# Antibody Fv designs against glutaredoxin 1

The target was glutaredoxin 1 from Alphaproteobacteria.

Target sequence: MYDIYTRPNCVWCVRAKDLLSRKGIKFNDLDITNDDLRNDLKSKAPGIKTIPQIFMNGKRIGDYNDLVEHLKITNKI

Starting Fv, numbered sequentially along each chain: VH: EVQLQQSGPELEKPGASVKISCKASGYTITDYAMNWVKQSNGKSLEWIGNIYPSIGYKSYNQKFKGRATLTVDKSSSTAYMQLKSLTSEDSAVYYCARLPYTPSQPDYWGQGTTLTVSS VL: DIQMTQSPASLSASVGETVTITCRASKNIGNHLAWYQQKQGKSPQLLVYNAKNLAEGVPSRFSGSGSGTQFSLKINSLQPEDFGSYYCQHEYESPPTFGGGTKLEIK

In silico complex, binder last:
Amino acid sequence: MYDIYTRPNCVWCVRAKDLLSRKGIKFNDLDITNDDLRNDLKSKAPGIKTIPQIFMNGKRIGDYNDLVEHLKITNKI
Amino acid sequence: EVQLQQSGPELEKPGASVKISCKASGYTITDYAMNWVKQSNGKSLEWIGNIYPSIGYKSYNQKFKGRATLTVDKSSSTAYMQLKSLTSEDSAVYYCARLPYTPSQPDYWGQGTTLTVSS
Amino acid sequence: DIQMTQSPASLSASVGETVTITCRASKNIGNHLAWYQQKQGKSPQLLVYNAKNLAEGVPSRFSGSGSGTQFSLKINSLQPEDFGSYYCQHEYESPPTFGGGTKLEIK
């Protein structure tokens, strides 16, 4: 299961969701304007200041470019 | 070969509406986002918005929100940009541009559609 | 909105010269900057994405550099086909805004 930590007005968040959707990959959109989700992200990725942040089954993949590389390596794109 | 063919020049009066088409060939139009860009006086570039057909998402520059409407018609492989309540400041060339997932920048552009708004 | 300040506004140079165009963002945009070339009467075309990566088919005499708020496009050994206008654009957040452009004229 893919989890995307997002914020409003985020170009790369939209692009990450679009990429997963086009490949039929389900995901959760975790909007960090919710304080619980923002604190959850801080716990999972301490020191990371950028959005989006993508996880698969709790393991951090990284940002949009990391997602593209991950999907290429796993033959999903 | 990928092509984006835009509709021809438009001449309108202030207060009217216009709908510019961008017909896609060489790929499935719903597989890519579509970007729309305005160029004023052959120089100034402004992003109008984009549409992501796969997720049903549209995003607009606030300067055009409420006046611009982006749609995609899969059956005709055509993207549309409608602009209402025209003023002379809307006189410009309008481009559609396809947005791949990598690089996440426009890779193919339409030829442009000239809009002239005059009383 | 993030302001993109591009300089110079115009530039004349001879074939074979090296030119540099700069772009400054009003906010740290990381590496989310693109460069476009627009020849007279044509649509813009991507040259550089993510600040430093050349788009497919772009000659190696073009190079992008910078991060954060300061960015440059360098054209080595200028060719006649390089004349036209050049634009930077950020895509850090909505709306993605453009610089004012640089018109490059070949002597």
């Amino acid at each position: 299961m893919y989890d995307i930590y997002t914020r409003p007005n985020c170009v790369w968040c939209v692009r990450a969701k679009d990429l997963l959707s086009r490949k039929g990959i389900k995901f959760n959109d975790l909007d960090i304007t919710n304080d619980d989700l923002r604190n959850d992200l801080k716990s999972k990725a301490p020191g990371i200041k950028t959005i989006p942040q993508i996880f698969m089954n709790g393991k951090r993949i990284g940002d949009y470019n990391d997602l593209v590389e991950h999907l290429k390596i796993t033959n999903k794109i | 070969e990928v092509q984006l063919q835009q509709s021809g020049p438009e001449l309108e009066k202030p207060g009217a509406s216009v709908k510019i088409s961008c017909k896609a060939s060489g790929y499935t139009i719903t597989d890519y986002a579509m970007n729309w860009v305005k160029q004023s006086n052959g120089k100034s570039l402004e992003w109008i918005g984009n549409i992501y057909p796969s997720i049903g998402y549209k995003s607009y520059n606030q300067k055009f929100k409420g006046r611009a409407t982006l749609t995609v018609d899969k059956s005709s492989s055509t993207a549309y940009m409608q602009l209402k309540s025209l003023t002379s400041e809307d006189s410009a060339v309008y481009y559609c541009a396809r947005l791949p997932y990598t690089p996440s920048q426009p890779d193919y552009w339409g030829q442009g559609t000239t809009l002239t708004v005059s009383s | 909105d993030i302001q993109m300040t591009q300089s110079p506004a115009s530039l004349s140079a001879s074939v074979g010269e090296t030119v540099t165009i700069t772009c400054r963002a009003s906010k740290n945009i990381g590496n989310h900057l693109a460069w476009y070339q627009q020849k007279q009467g044509k649509s813009p075309q991507l040259l550089v994405y993510n600040a430093k990566n050349l788009a497919e088919g772009v000659p190696s005499r073009f190079s992008g550099s910078g991060s954060g708020t300061q960015f440059s496009l360098k054209i080595n050994s200028l060719q006649p086909e390089d004349f036209g206008s050049y634009y930077c654009q950020h895509e850090y957040e909505s709306p993605p805004t453009f610089g004012g452009g640089t018109k490059l004229e070949i002597k």

All structures and binding effects here are model predictions, and experiments might show something different.

## 1. Heavy-chain Ser54 and Ser104

The first design had histidine in place of heavy-chain Ser54 and tyrosine in place of heavy-chain Ser104. Together they were predicted to be harmless, with no clear gain.

In CDR-H2, Ser54 had hydrogen-bonded to target Ser21 and rested against Arg22. Histidine kept these contacts and also bonded to the backbone of both residues. In CDR-H3, Ser104 had lain against target Trp12 and Arg15, hydrogen-bonding to Tyr64 and, through its own backbone, to Arg15. Tyrosine gave up those bonds but packed against all three residues and bonded to Asp18. Gains and losses may have balanced, and the starting design remained the running best.

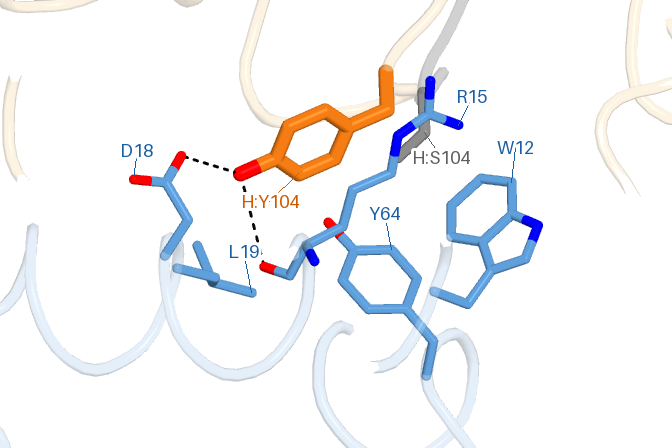
Tyrosine (orange) in place of heavy-chain Ser104 (gray), with target Trp12, Arg15, Asp18, Leu19 and Tyr64 in blue. Here and below, any dashes link polar atoms that lie close in one sampled model; only those that persist from model to model count as bonds in the text.

## 2. Heavy-chain Tyr52

Asparagine in place of heavy-chain Tyr52 was predicted to be very harmful. The tyrosine, in CDR-H2, had rested on Val14, Arg15 and Asp18 along a target helix. With asparagine the complex could not be modelled reliably, so the new contacts were unknown. A short polar amide probably could not cover the surface that the broad ring had covered.

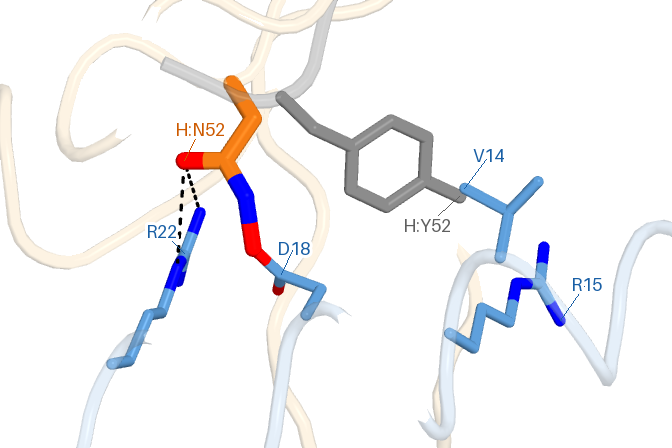
Asparagine in place of heavy-chain Tyr52, with target Val14, Arg15, Asp18 and Arg22.

## 3. Heavy-chain Ser104

With arginine in place of heavy-chain Ser104, the prediction was of severe harm. No trustworthy arrangement emerged to compare with the serine's contacts at target Trp12, Arg15 and Tyr64. Bulk alone seemed an unlikely cause, since tyrosine had been accommodated. A positive charge beside target Arg15 was a more plausible one.

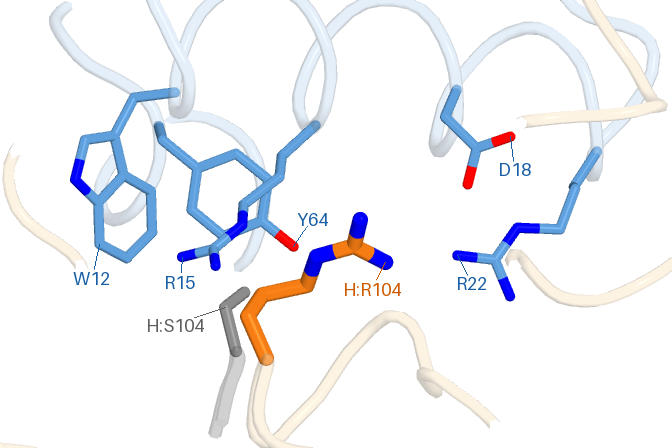
Arginine in place of heavy-chain Ser104, with target Trp12, Arg15, Asp18, Arg22 and Tyr64.

## 4. Light-chain Glu91

Aspartate in place of light-chain Glu91 was predicted to be helpful. The glutamate, in CDR-L3, had formed a salt bridge with target Arg15 and used its backbone to hydrogen-bond to Trp12. Aspartate preserved both interactions and also packed against both residues. Being one methylene shorter, it may have allowed a snugger fit while presenting the same charge. This design became the running best.

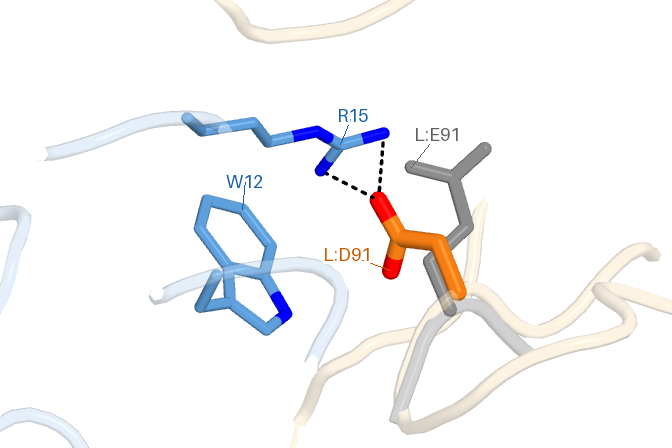
Aspartate in place of light-chain Glu91, with target Trp12 and Arg15.

## 5. Heavy-chain Tyr32 and Ile55

The next design combined arginine in place of heavy-chain Tyr32 with leucine in place of heavy-chain Ile55. The pair was predicted to be harmful.

Tyr32, in CDR-H1, had only grazed target Arg22, and its replacement brought a second positive charge close to that residue. In CDR-H2, Ile55 had lain against target Asp18, whereas leucine reached Lys17 as well. Repulsion between the arginines was a reasonable explanation, although neither change was tested alone.

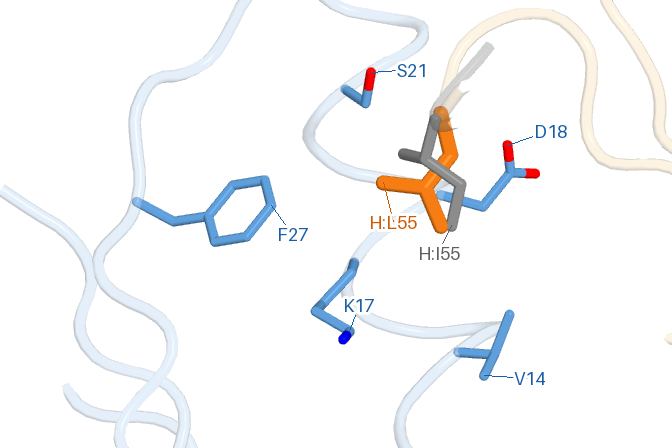
Leucine in place of heavy-chain Ile55, with target Val14, Lys17, Asp18 and Ser21.

## 6. Heavy-chain Ser54 and Ser104

Threonine in place of heavy-chain Ser54, together with aspartate in place of heavy-chain Ser104, was predicted to be strongly harmful. In the running best, Ser54 hydrogen-bonded to target Ser21 and the backbone of Arg22, while Ser104 bonded to Arg15 and Tyr64. The variant's binding position was uncertain.

Threonine retains a hydroxyl, but its branch may have disturbed the local geometry. Aspartate might have suited target Arg15, yet that residue already had an acidic partner in light-chain Asp91, and burying another charge could have been costly. Either change could have been responsible.

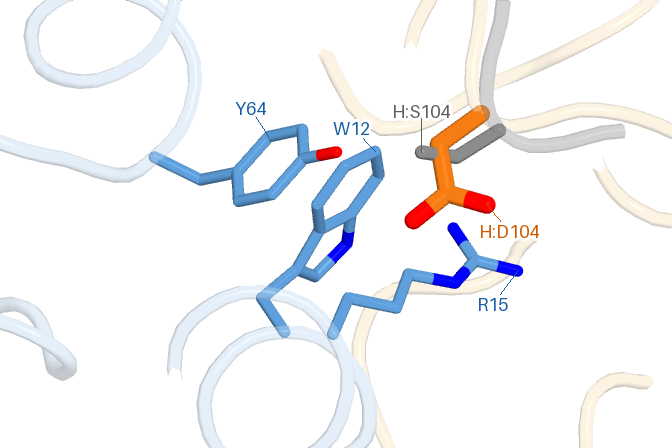
Aspartate in place of heavy-chain Ser104, with target Trp12, Arg15 and Tyr64.

## 7. Heavy-chain Ser54 and Ile55

This design carried aspartate in place of heavy-chain Ser54 and valine in place of heavy-chain Ile55. The predicted harm was large, and no dependable model of the complex resulted. Unlike serine, a charged aspartate cannot donate a side-chain hydrogen bond to target Ser21 or the Arg22 backbone, and valine has less reach than the isoleucine that had met Asp18. Both might have loosened the hold of CDR-H2 on the helix, but their effects could not be separated.

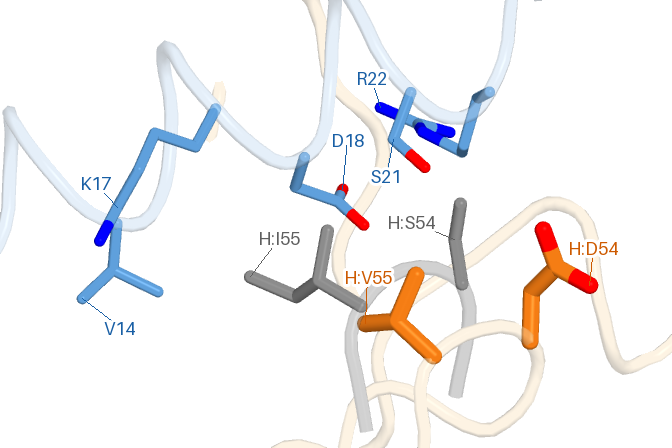
Aspartate and valine in place of heavy-chain Ser54 and Ile55, laid onto the earlier design's pose, with target Val14, Lys17, Asp18, Ser21 and Arg22.

## 8. Heavy-chain Tyr52 and Ser54

Histidine in place of heavy-chain Tyr52 and threonine in place of heavy-chain Ser54 were jointly predicted to be very harmful. The original residues had spanned the target helix from Val14 to Arg22, and their replacements could not be placed with confidence. Histidine is smaller and more polar than tyrosine, so the result agreed with the need for a broad ring suggested by design 2. Threonine, however, had also appeared in design 6 and might have contributed.

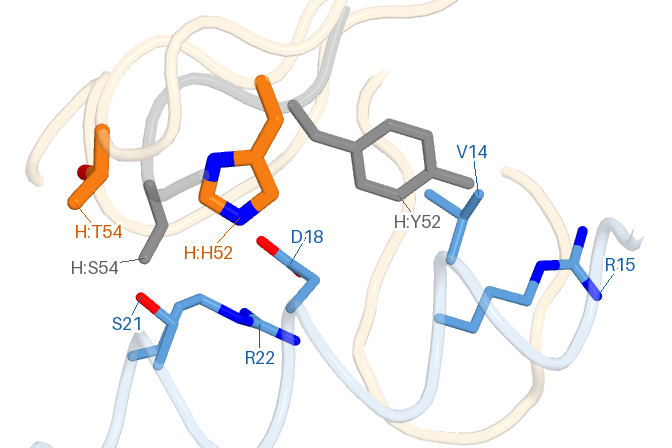
Histidine and threonine in place of heavy-chain Tyr52 and Ser54, laid onto the earlier design's pose, with target Val14, Arg15, Asp18, Ser21 and Arg22.

## 9. Heavy-chain Ser54 and Tyr101

Arginine in place of heavy-chain Ser54 was paired with asparagine in place of heavy-chain Tyr101, a combination predicted to be harmful. Tyr101, in CDR-H3, had packed against target Leu19, Arg22 and Ile77, with its backbone hydrogen-bonded to Tyr64. The new contacts were unclear because the modelled complex was unreliable. Asparagine probably offered too little surface for this partly hydrophobic patch, while arginine at heavy-chain position 54 might have been repelled by target Arg22.

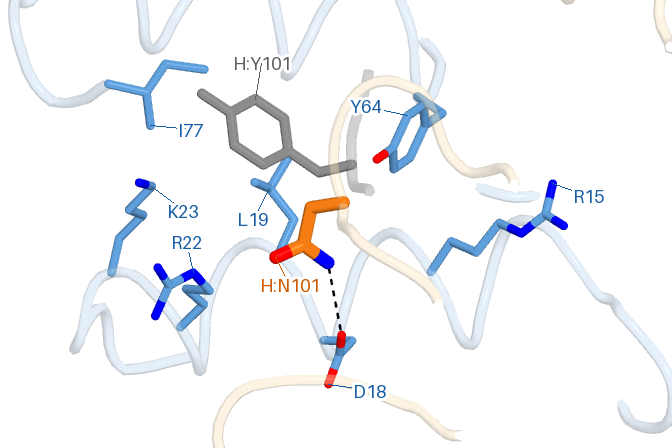
Asparagine in place of heavy-chain Tyr101, with target residues including Leu19, Arg22, Lys23, Tyr64 and Ile77.

## 10. Light-chain Pro96

Leucine in place of light-chain Pro96 was predicted to be very helpful. The proline, in CDR-L3, had made no consistent contact with the target, and leucine only brushed Val11 and Arg15. Such light contact did not explain so large a gain. Leucine may have filled space at the edge of the interface, or removing the proline ring may have let the loop settle differently. The change joined light-chain Asp91 in the running best.

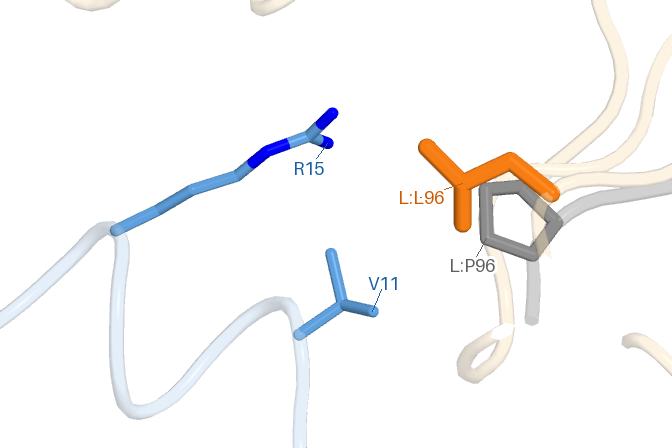
Leucine in place of light-chain Pro96, with target Val11 and Arg15.

## 11. Heavy-chain Ser54

On its own, arginine in place of heavy-chain Ser54 was predicted to be highly harmful. The serine's contacts with target Ser21 and Arg22 disappeared, and the arginine instead lay against Met1 and formed a salt bridge with Asp3. Heavy-chain Asp31 also lost its backbone hydrogen bond to target Arg22, and heavy-chain Tyr52 lost its packing on Arg15. The Fv appeared to have shifted, perhaps because a long cation was unwelcome beside Arg22. The new salt bridge evidently did not compensate.

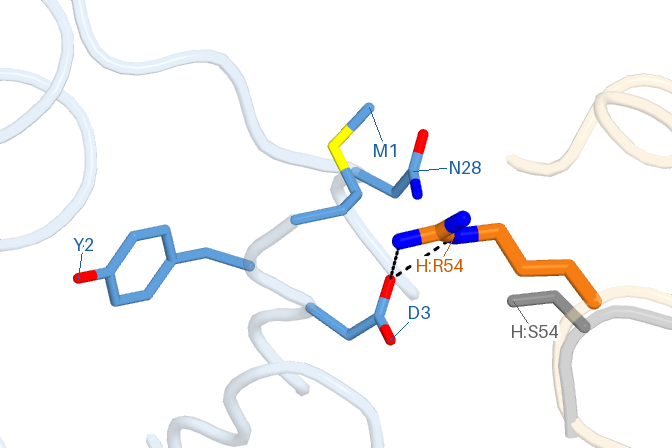
Arginine in place of heavy-chain Ser54, with the old binder laid onto the new pose and target Met1, Tyr2, Asp3 and Asn28.

## 12. Heavy-chain Tyr57

Histidine in place of heavy-chain Tyr57 was predicted to be harmless but no improvement. In this CDR-H2 position both rings rested on target Val14, and nearby heavy-chain Ile55 gained contact with target Lys17. A smaller ring seemed sufficient, and the running best was unchanged.

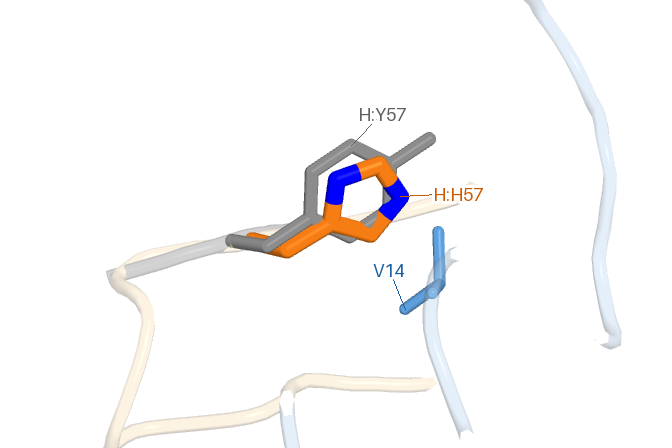
Histidine in place of heavy-chain Tyr57, with target Val14.

## 13. Heavy-chain Ser104

Tyrosine in place of heavy-chain Ser104, this time alone, was predicted to be essentially neutral. It kept the serine's packing on target Trp12 and Arg15 and the backbone hydrogen bond to Arg15. It leaned on Tyr64 instead of bonding to it, and found a new hydrogen-bond partner in Asp18. The site thus appeared to accept an uncharged hydroxyl-bearing residue of either size. Serine stayed in the running best.

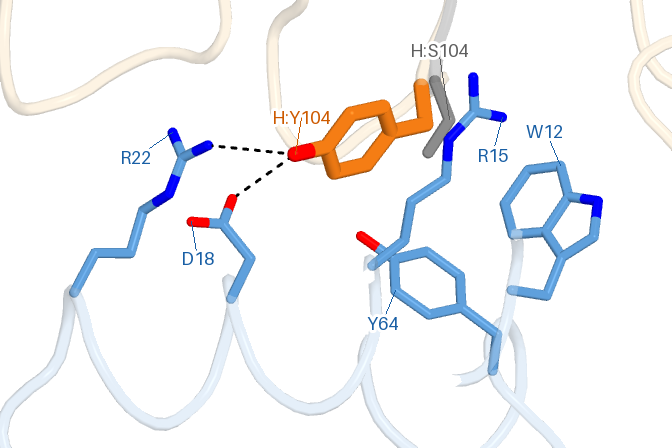
Tyrosine in place of heavy-chain Ser104, with target Trp12, Arg15, Asp18, Arg22 and Tyr64.

## 14. Heavy-chain Tyr57

Phenylalanine in place of heavy-chain Tyr57 was predicted to be harmless, leaving the running best as it was. The ring met target Val14 just as tyrosine had. Taken with the histidine result, this suggested that a flat ring sufficed here and that the hydroxyl contributed little.

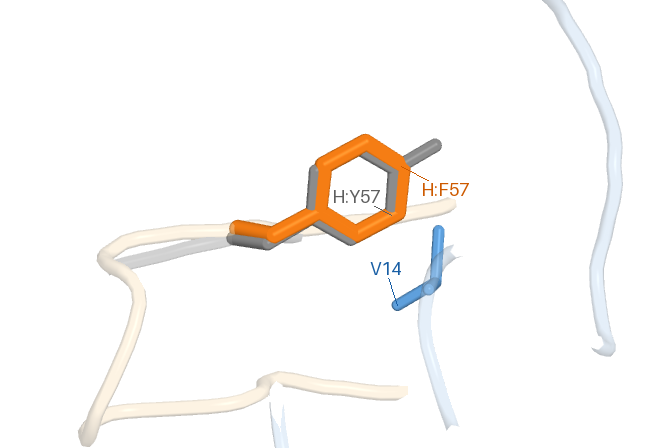
Phenylalanine in place of heavy-chain Tyr57, with target Val14.

## 15. Heavy-chain Leu99 and light-chain Tyr92

Isoleucine in place of heavy-chain Leu99 came with serine in place of light-chain Tyr92. Together, the changes were predicted to be helpful.

In CDR-H3, leucine and isoleucine alike made only glancing contact with target Arg22. In CDR-L3, Tyr92 had skimmed target Arg7, Val11 and Trp12, and serine remained near only the latter two. Elsewhere, heavy-chain Tyr52 stopped packing on target Arg15, and heavy-chain Tyr101 on Arg22. These contacts did not account for the gain, and neither change could be credited alone. Both entered the running best.

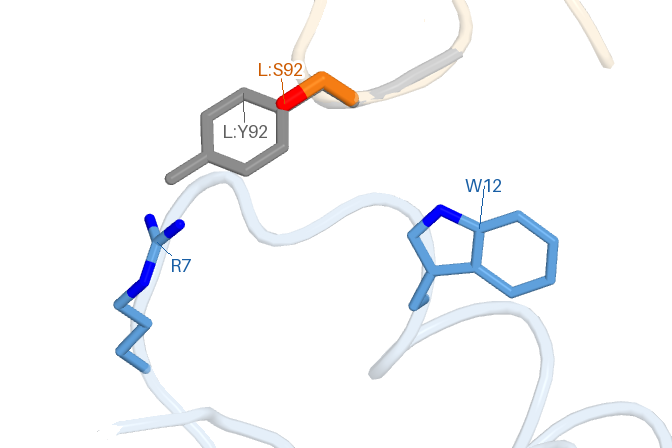
Serine in place of light-chain Tyr92, with target Arg7 and Trp12.

## What the target wants from a binder

The best design overall carried heavy-chain Ile99 and light-chain Asp91, Ser92 and Leu96. It was predicted to be a large improvement on the start, and its interface was modelled with confidence.

Final Fv: VH: EVQLQQSGPELEKPGASVKISCKASGYTITDYAMNWVKQSNGKSLEWIGNIYPSIGYKSYNQKFKGRATLTVDKSSSTAYMQLKSLTSEDSAVYYCARIPYTPSQPDYWGQGTTLTVSS VL: DIQMTQSPASLSASVGETVTITCRASKNIGNHLAWYQQKQGKSPQLLVYNAKNLAEGVPSRFSGSGSGTQFSLKINSLQPEDFGSYYCQHDSESPLTFGGGTKLEIK

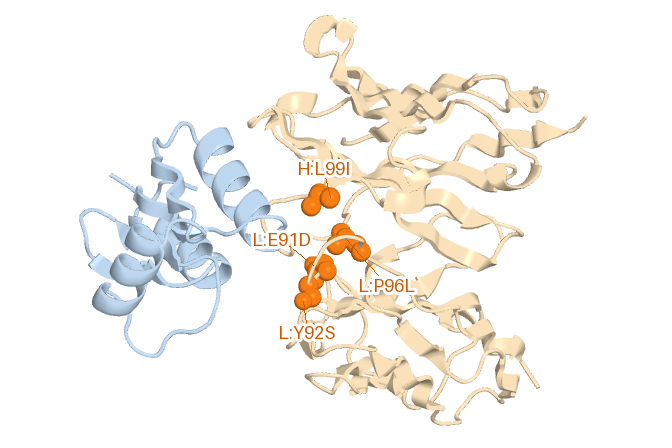
The final complex, with the target pale blue, the binder pale orange and side chains that differ from the start as orange spheres.

Around target Trp12 and Arg15, the predictions favored a short acid at light-chain position 91 and an uncharged hydroxyl-bearing residue, serine or tyrosine, at heavy-chain position 104. Light-chain His32, never varied, also packed against and bonded to Trp12. At the margin, leucine was strongly preferred to proline at light-chain position 96, and light-chain Ser92 was favored as a pair with heavy-chain Ile99.

Along the target helix from Val14 to Arg22, the predictions favored the broad ring of heavy-chain Tyr52 and a neutral hydrogen-bond donor at position 54, serine or possibly histidine. Heavy-chain Ile55 covered target Lys17 and Asp18, heavy-chain Asp31 held Arg22 through its backbone, and position 57 accepted each ring tried. Heavy-chain Tyr101 finished against target Leu19, Lys23, Val68 and Ile77, with Thr102 also on Val68. A large aromatic residue seemed to suit that patch, though it was replaced only within a pair.

The predictions argued most clearly against arginine at heavy-chain positions 54 and 104, beside the target's own arginines, and against asparagine at position 52. With less certainty, because they came only in pairs, they also disfavored heavy-chain Arg32, His52, Thr54, Asp54, Leu55, Val55, Asn101 and Asp104.